# Side-chain replacements in a nanobody directed at an anti-sigma factor antagonist

The starting design is a 124-residue nanobody (VHH), modelled with its CDR2 lying along an edge strand of an anti-sigma factor antagonist from Desulfovibrionaceae. All structures and binding outcomes here come from computation rather than experiment.

Target: MSINLHVTEHDNCIVARPETKDLRFDVSNEFKQALVELIEARPDHLVIDISDIEFVDSTALSAFIAAKSRLAAKGKTLVLFGQSKAVTGVLRLTSLDKFLNLMPDLDAALASLAAPA

Starting design: QVQLVESGGGLVQAGDSLTLSCAASGRTSSIKAMGWFRQHPGKEREFVASITRSGVITYYADSVKGRFTISRDDVKNMVYLQMNSLKPEDTAVYYCAARLSPRGGMRPEDFDYWGQGTQVTVSS

Computed backbone of the complex, before any changes:
């Protein structure tokens, strides 16, 4: 099973949408690798659209954490957005929602990047 | 030392679909991404879509998001652009392009090799 990251460019960031509802098992591992490839290729802040994701495992959560760390090393920020009840619930229970800058939608995510660090 | 040959262009009606193909030959092992640009009469080339060698990351211009799909056949060194729901404003010469740099740029100057182009005309 493989992942595709659908990427669009904005003024000061890129928005990546994983084209899957399920970020578990082999897919979460491939997702982690895809994020590394994207971050290494692009000099942008990264916004990830999790709106369509219904399932995550510990590997997917570690992928978000690793992406944040890699971006920070380049002076860039990770922001997530989406209102998937199951995934946002997991993020909130683990206190990763604030750590990963979880926003309700794209407009909020873009607004958060305009604020001074 | 990379040659790119486009095919599949033509005249279609608004709302139709069309698939463009690009065959890469030569020293293709150095290619990090392949993609499509288009040029309207009197305008600069604009980015349409690209796909990394791994096929895992795809990039799209906002103007074609949701209507166009880029895909890759690594065995055949082919890249395809599936164009659905075509509009008259999609009328342009479409160019296949290849990028050797691992940096994920989307501007014409970020791409190192270019095909000759194929005309796509969408009538209303």
């Amino acid at each position: 099973m493989s992942i595709n990251l659908h990427v669009t460019e904005h003024d000061n960031c890129i928005v990546a949408r994983p084209e899957t509802k399920d970020l578990r098992f082999d897919v979460s591992n491939e997702f982690k690798q895809a994020l590394v490839e994207l971050i290494e290729a692009r000099p942008d802040h990264l916004v990830i659209d999790i709106s369509d994701i219904e399932f995550v495992d510990s590997t997917a959560l570690s992928a978000f954490i690793a992406a944040k760390s890699r971006l920070a090393a380049k002076g860039k920020t990770l922001v997530l957005f989406g209102q998937s009840k199951a995934v946002t619930g997991v993020l909130r229970l683990t206190s990763l929602d604030k750590f990963l800058n979880l926003m309700p939608d794209l407009d909020a995510a873009l607004a958060s990047l305009a604020a001074p660090a | 030392q990379v040659q790119l040959v486009e095919s599949g262009g033509g005249l279609v009606q608004a709302g139709d679909s069309l698939t463009l193909s690009c065959a890469a030959s030569g020293r293709t092992s150095s290619i990090k991404a392949m993609g499509w640009f288009r040029q309207h009469p009197g305008k600069e080339r604009e980015f349409v879509a690209s796909i990394t060698r791994s096929g895992v990351i795809t990039y799209y211009a906002d103007s074609v998001k949701g209507r166009f799909t880029i895909s890759r056949d690594d065995v055949k060194n082919m890249v395809y652009l599936q164009m659905n729901s075509l509009k008259p404003e999609d009328t342009a010469v479409y160019y296949c392009a290849a990028r050797l740099s691992p940096r994920g740029g989307m501007r014409p100057e970020d791409f190192d090799y270019w095909g000759q182009g194929t005309q796509v005309t969408v009538s209303s």

Numbering is sequential along each chain, not by an antibody scheme. Residues cited below position 45 are the target's, and the rest are the binder's.

Binder Val56, Thr58 and Tyr60 form backbone hydrogen bonds with target Leu5 and Val7. Between them, Ile57 and Tyr59 reach the adjacent helix around Leu38. In CDR3, the Gly104 backbone bonds to target Ala41 and Arg42, while Met106 rests against Glu9. Each variant is built on and compared with the best design so far, called the template.

## 1. p.Ile57Gln/p.Met106Asp

Binder Ile57 packs against target Glu37 and Leu38, and Met106 against Glu9. Where these replacements are made, predicted affinity falls steeply. No reliable pose emerges. Glutamine may be too polar for the Leu38 surface, and aspartate could repel Glu9.

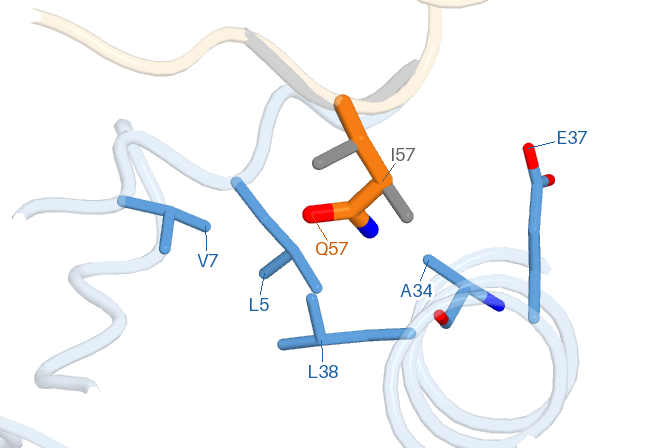
p.Ile57Gln overlaid on the template's pose near target Leu5, Val7, Glu37 and Leu38, with the old side chain gray, the new one orange and target residues blue. Dashes in these pictures mark polar contacts in a single prediction; only those that persist from model to model count as bonds in the text.

## 2. p.Ile57Asn/p.Thr58Asn

Beside Ile57 and its helix contacts, binder Thr58 hydrogen-bonds to target Asn4 and pairs with the backbone of Leu5 and Val7. When both become asparagine, binding should weaken greatly. The binder's placement becomes uncertain, perhaps because two β-branched residues, well suited to a strand, give way to a poorer strand former.

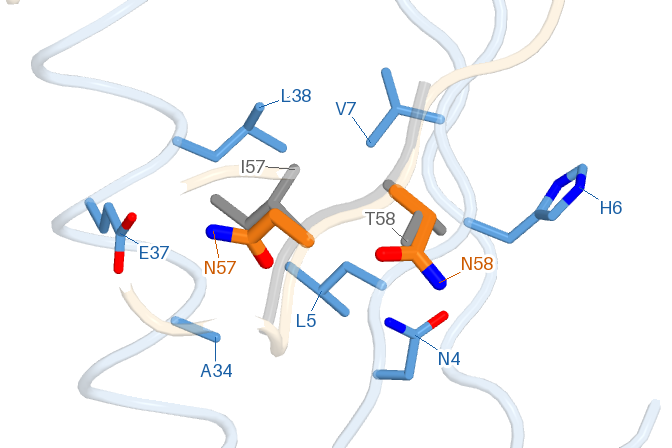
p.Ile57Asn/p.Thr58Asn overlaid on the template's pose near target Asn4, Leu5, Val7 and Leu38.

## 3. p.Tyr59Trp/p.Arg103Ser/p.Met106Leu

Binder Tyr59 lies against target Val7, Leu38 and Arg42, Arg103 grazes Glu40 and Ala41, and Met106 meets Glu9. This variant's predicted affinity decreases sharply. It has no dependable pose. Tryptophan may be too bulky between strand and helix, although the CDR3 replacements could also be responsible.

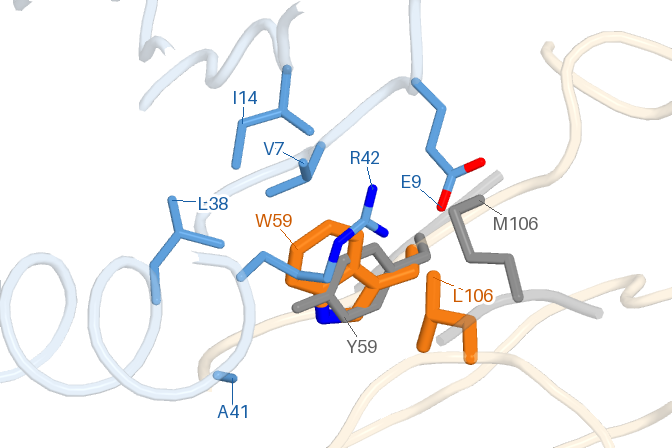
p.Tyr59Trp/p.Met106Leu with target Val7, Glu9, Leu38 and Arg42.

## 4. p.Gly55Glu/p.Thr58Tyr/p.Gly105Asp

The Gly55 backbone and Thr58 both bond to target Asn4, while Gly105 only brushes Arg42. Carrying these replacements, the binder is predicted to bind less well than the template. Its position is unresolved. Tyrosine probably cannot reproduce threonine's short-range hydrogen bond, and the added carboxylates may be unwelcome near target Glu37 and Asp44.

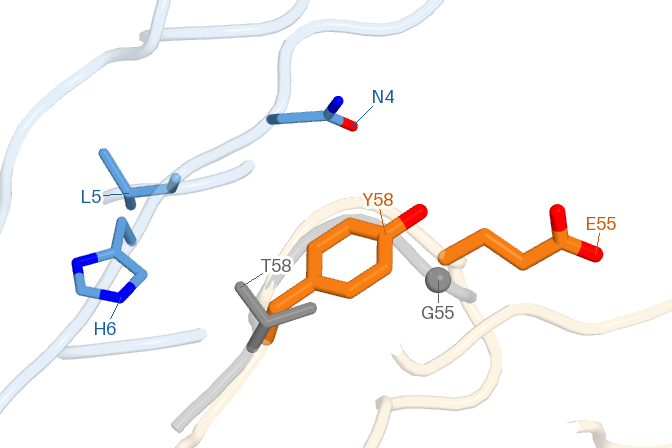
p.Gly55Glu/p.Thr58Tyr with target Asn4, Leu5 and His6.

## 5. p.Ile57Leu/p.Tyr59Asn/p.Arg103Leu

Binder Ile57 and Tyr59 share target Leu38, and Arg103 sits lightly against the helix end. The computed effect of these replacements on binding is strongly unfavorable. No convincing arrangement is found. Leucine retains hydrophobicity but alters shape, while asparagine removes an aromatic ring, so either could disrupt packing.

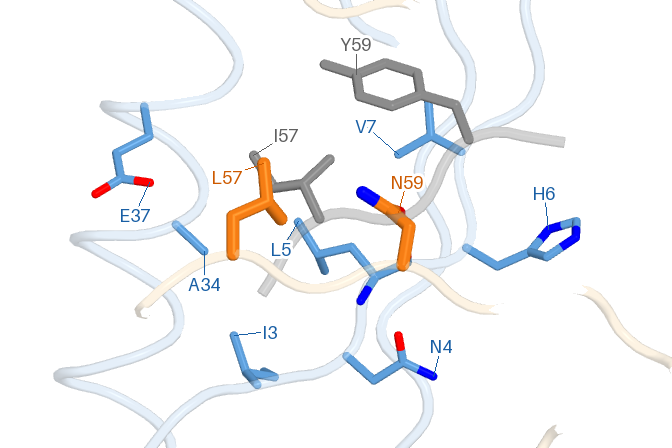
p.Ile57Leu/p.Tyr59Asn with target Leu5, Val7, Ala34 and Glu37.

## 6. p.Gly55Thr/p.Pro102Ala

Binder Gly55 offers a backbone hydrogen bond to target Asn4, and Pro102 makes only glancing contact with Ala41. Introducing this pair increases predicted affinity, and the variant becomes the template.

Thr55 packs against target Gln33 and Ala34 and bonds to Glu37 through both side chain and backbone, while Ala102 remains peripheral. Val56 shifts from Ala34 to Asn4, Ile57 reaches Val7, and Thr58 loses a bond to the Leu5 backbone. The new hold on the helix plausibly helps, though its contribution is not isolated.

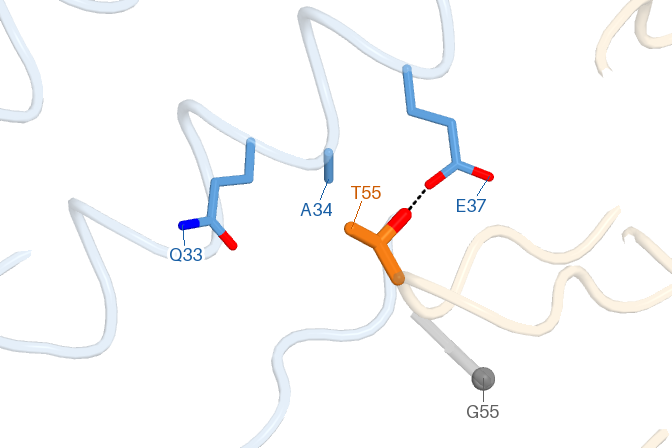
p.Gly55Thr with target Gln33, Ala34 and Glu37, the earlier binder overlaid on the new pose.

## 7. p.Thr55Ser/p.Tyr59Asn

Binder Thr55 contacts target Gln33, Ala34 and Glu37, and Tyr59 covers Val7 and Leu38. Where both are replaced, modelled affinity drops steeply. The pose is no longer well defined. Serine keeps a hydroxyl, so the lost ring, shared with variant 5, seems the likelier cause.

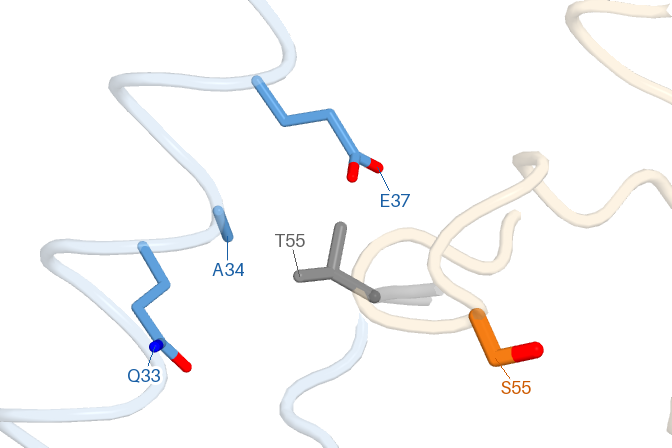
p.Thr55Ser with target Gln33, Ala34 and Glu37.

## 8. p.Arg103Lys/p.Met106Asn

Binder Arg103 skims target Ala41, while Met106 packs against Glu9. When these replacements are applied, binding should strengthen, and both are carried forward.

Lys103 only grazes target Glu40 and Ala41, as Asn106 does Glu9 and Arg42. Tyr59 gains contact with Glu9 and Lys65 bonds to Thr8, but Ser54 loses its bond to Glu37, and Gly104 its bonds to Ala41 and Arg42. This mixed exchange does not clearly explain the gain.

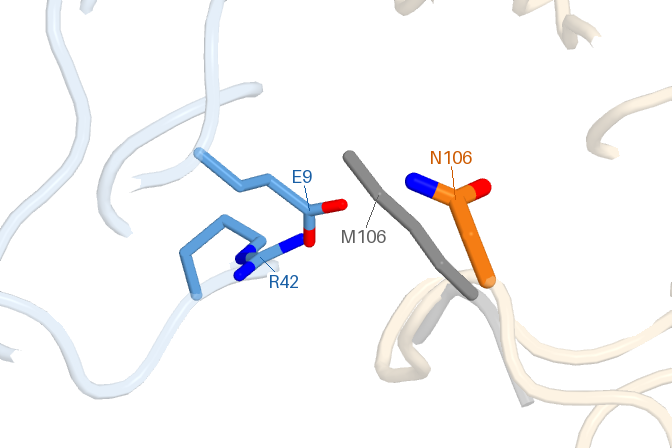
p.Met106Asn with target Glu9 and Arg42.

## 9. p.Ile57Val/p.Thr58Ala/p.Tyr59Gly

Binder Ile57 now touches target Leu5, Val7, Glu37 and Leu38, Thr58 bonds to Asn4 and the strand backbone, and Tyr59 meets Val7 and Glu9. The variant's expected affinity decreases greatly. No trustworthy pose remains. Shrinking all three side chains probably strips away packing, and glycine may also loosen the strand.

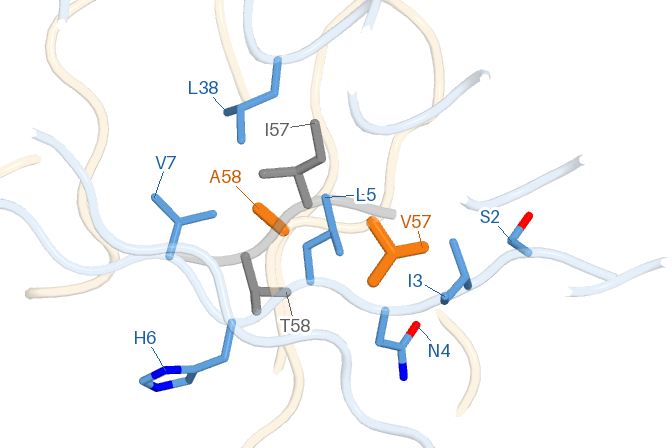
p.Ile57Val/p.Thr58Ala with target Asn4, Leu5, Val7 and Leu38.

## 10. p.Tyr59Phe/p.Gly104Gln

Binder Tyr59 rests on target Val7 and Glu9, and Gly104 lies just within reach of Ala41. Carrying this pair, the binder is impaired in predicted binding relative to the template.

Phe59 packs against target Val7, Leu38 and Arg42, Gln104 stays marginal, and Ile57 loses Val7. A similar ring thus appears sufficient to hold a pose. The cost could lie in the missing hydroxyl or in glycine's lost backbone freedom.

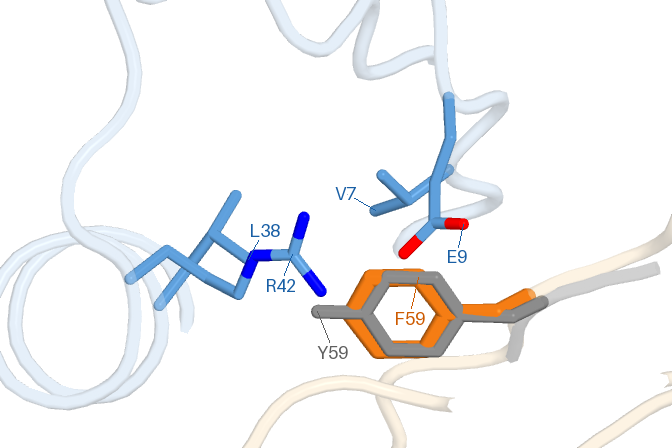
p.Tyr59Phe with target Val7, Glu9, Leu38 and Arg42.

## 11. p.Thr55Lys/p.Tyr59Gln

Binder Thr55 bonds to target Glu37 and packs along its helix, while Tyr59 contacts Val7 and Glu9. The predicted effect of replacing them is highly unfavorable. The model settles on no clear pose. Lysine could in principle pair with Glu37, but its length or the loss of the ring at 59 may outweigh that attraction.

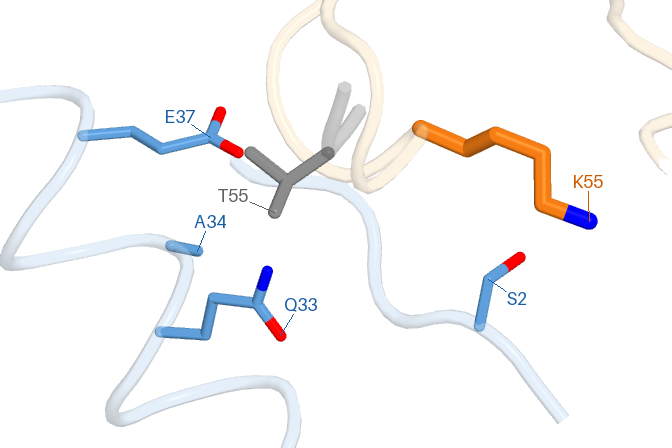
p.Thr55Lys with target Gln33, Ala34 and Glu37.

## 12. p.Thr52Ile/p.Gly105Lys/p.Phe111Tyr

Binder Thr52 and Gly105 lightly touch target Glu37 and Arg42, respectively, and Phe111 has no stable target contact. Introducing these replacements raises computed affinity, and all three enter the template.

Lys105 packs against target Pro43 and forms a salt bridge with Asp44, despite the nearby positive charge of Arg42. Ile52 and Tyr111 make no lasting contact. Phe47 gains Glu9, Tyr59 regains Leu38 and Tyr60 pairs with Val7, while Thr55 loses Gln33, Ala34 and its backbone bond to Glu37. The salt bridge is a plausible contributor, but indirect effects of the other replacements cannot be excluded.

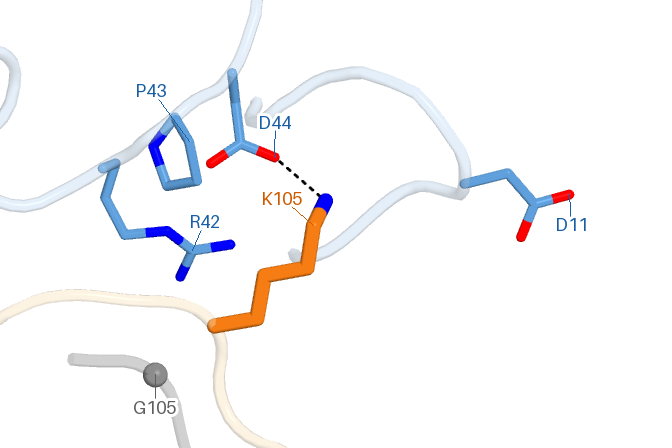
p.Gly105Lys with target Arg42, Pro43 and Asp44.

## 13. p.Ile57Thr/p.Lys103Asn

Binder Ile57 packs against target Leu5, Glu37 and Leu38, and Lys103 against Ala41. Where these replacements are made, expected affinity plunges. No credible pose is obtained. Threonine preserves β-branching but is smaller and more polar, suggesting that branching alone may not satisfy this site.

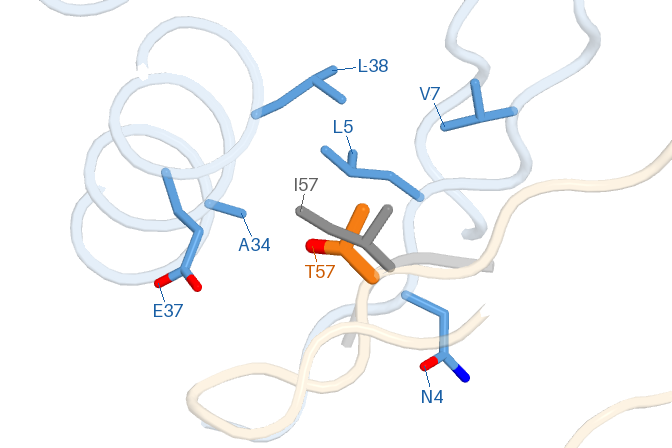
p.Ile57Thr with target Leu5, Val7, Glu37 and Leu38.

## 14. p.Val56Phe/p.Gly104Gln

Binder Val56 touches target Ile3 and pairs with Leu5, while the Gly104 backbone again bonds to Ala41 and Arg42. When this pair is applied, binding should weaken severely. The binder cannot be placed reliably. Phenylalanine may crowd the start of the strand, and glutamine, as in variant 10, may constrain CDR3.

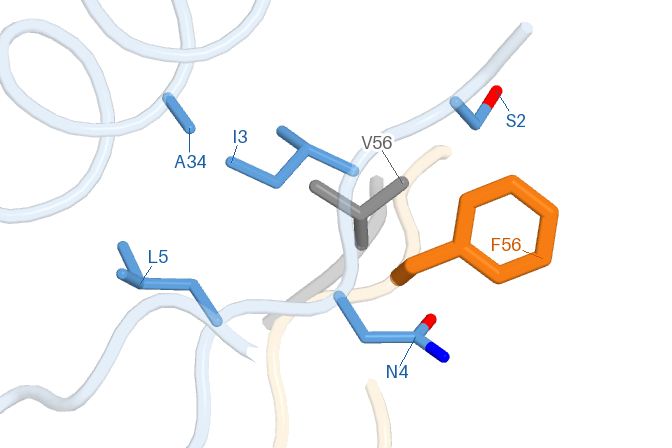
p.Val56Phe with target Ile3, Asn4, Leu5 and Ala34.

## 15. p.Ser54Tyr/p.Lys103Tyr

Binder Ser54 brushes target Glu37, and Lys103 rests against Ala41. This variant's predicted affinity decreases sharply. Its orientation is undetermined. The rings may crowd the helix, and losing the positive charge near target Glu40 could also matter.

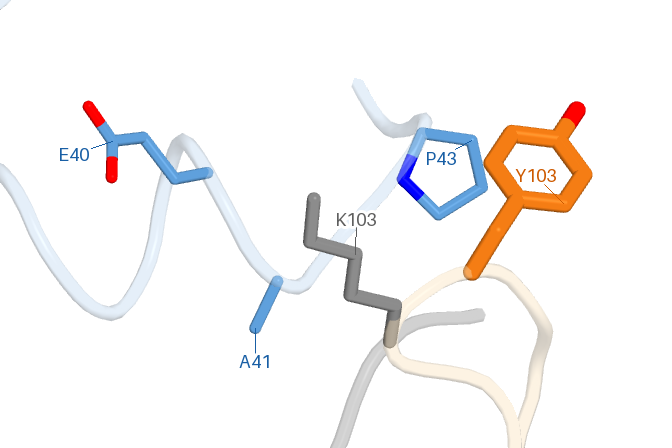
p.Lys103Tyr with target Glu40, Ala41 and Pro43.

## 16. p.Thr55Gly/p.Asp110Glu

Binder Thr55 still packs against and bonds to target Glu37, whereas Asp110 has no persistent target contact. Carrying these replacements, the binder is improved in predicted binding over the template, and both are retained.

Gly55 recovers its backbone bond to target Asn4, and Glu110 forms no steady contact. Lys103 loses its packing on Ala41, and Gly104 its bond to Arg42. The contacts do not fully explain the gain. Since threonine accompanies an improvement in variant 6, the preference at 55 may depend on context, or the accompanying replacements may be responsible.

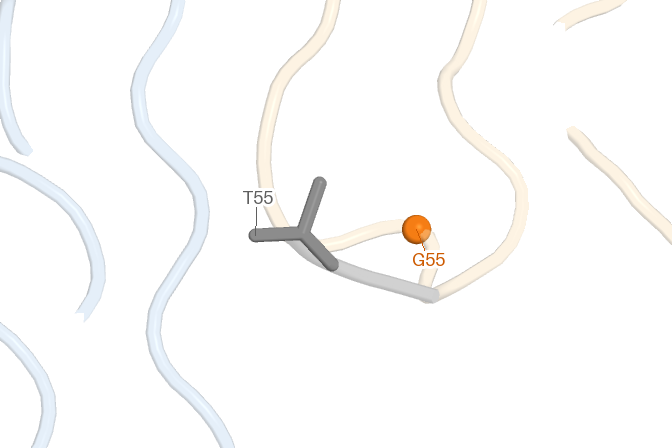
p.Thr55Gly, with the earlier binder overlaid on the new pose and no target residue close enough to be drawn.

## The resulting design

Variant 16 is the best overall, with a confidently modelled interface and far better predicted binding than the start. It carries p.Thr52Ile/p.Pro102Ala/p.Arg103Lys/p.Gly105Lys/p.Met106Asn/p.Asp110Glu/p.Phe111Tyr, with position 55 returned to glycine.

Final design: QVQLVESGGGLVQAGDSLTLSCAASGRTSSIKAMGWFRQHPGKEREFVASIIRSGVITYYADSVKGRFTISRDDVKNMVYLQMNSLKPEDTAVYYCAARLSAKGKNRPEEYDYWGQGTQVTVSS

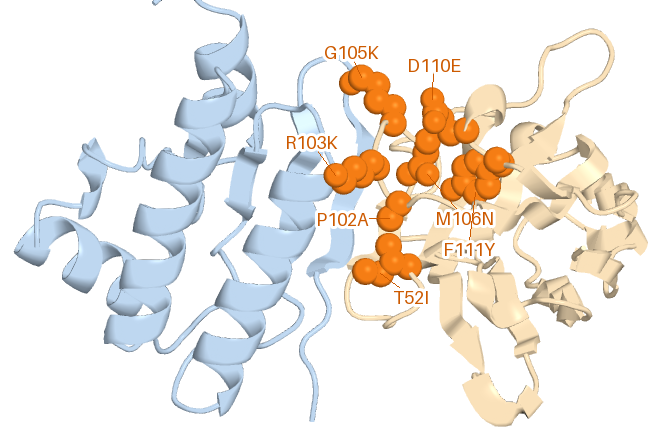
The whole final complex, with the target pale blue, the binder pale orange and side chains that differ from the start as orange spheres.

## What the target asks of a binder

The predictions favor a strand that pairs Val56, Thr58 and Tyr60 with the backbone of target Leu5, Val7 and Glu9. Its preferred side chains are a compact valine at 56, hydrophobic isoleucine at 57 against Leu5 and Leu38, a threonine hydroxyl at 58 for Asn4, and a tyrosine ring at 59 over Val7, Leu38 and Arg42. Position 55 accommodates glycine or threonine, and framework Phe47, Asp62 and Lys65 add contacts with target Thr8 and Glu9.

In CDR3, the models favor a basic residue at 103, glycine at 104 for backbone bonding to target Ala41, lysine at 105 facing Asp44, and neutral, polar asparagine at 106, which ultimately hydrogen-bonds to Glu9.

Because replacements always come in groups, these individual preferences remain inferences. The predictions argue against acidic residues facing the target's carboxylates, added bulk at 54 or 56, and above all disturbing positions 56 to 59, where every variant with a replacement, even a conservative one, is computed to bind worse.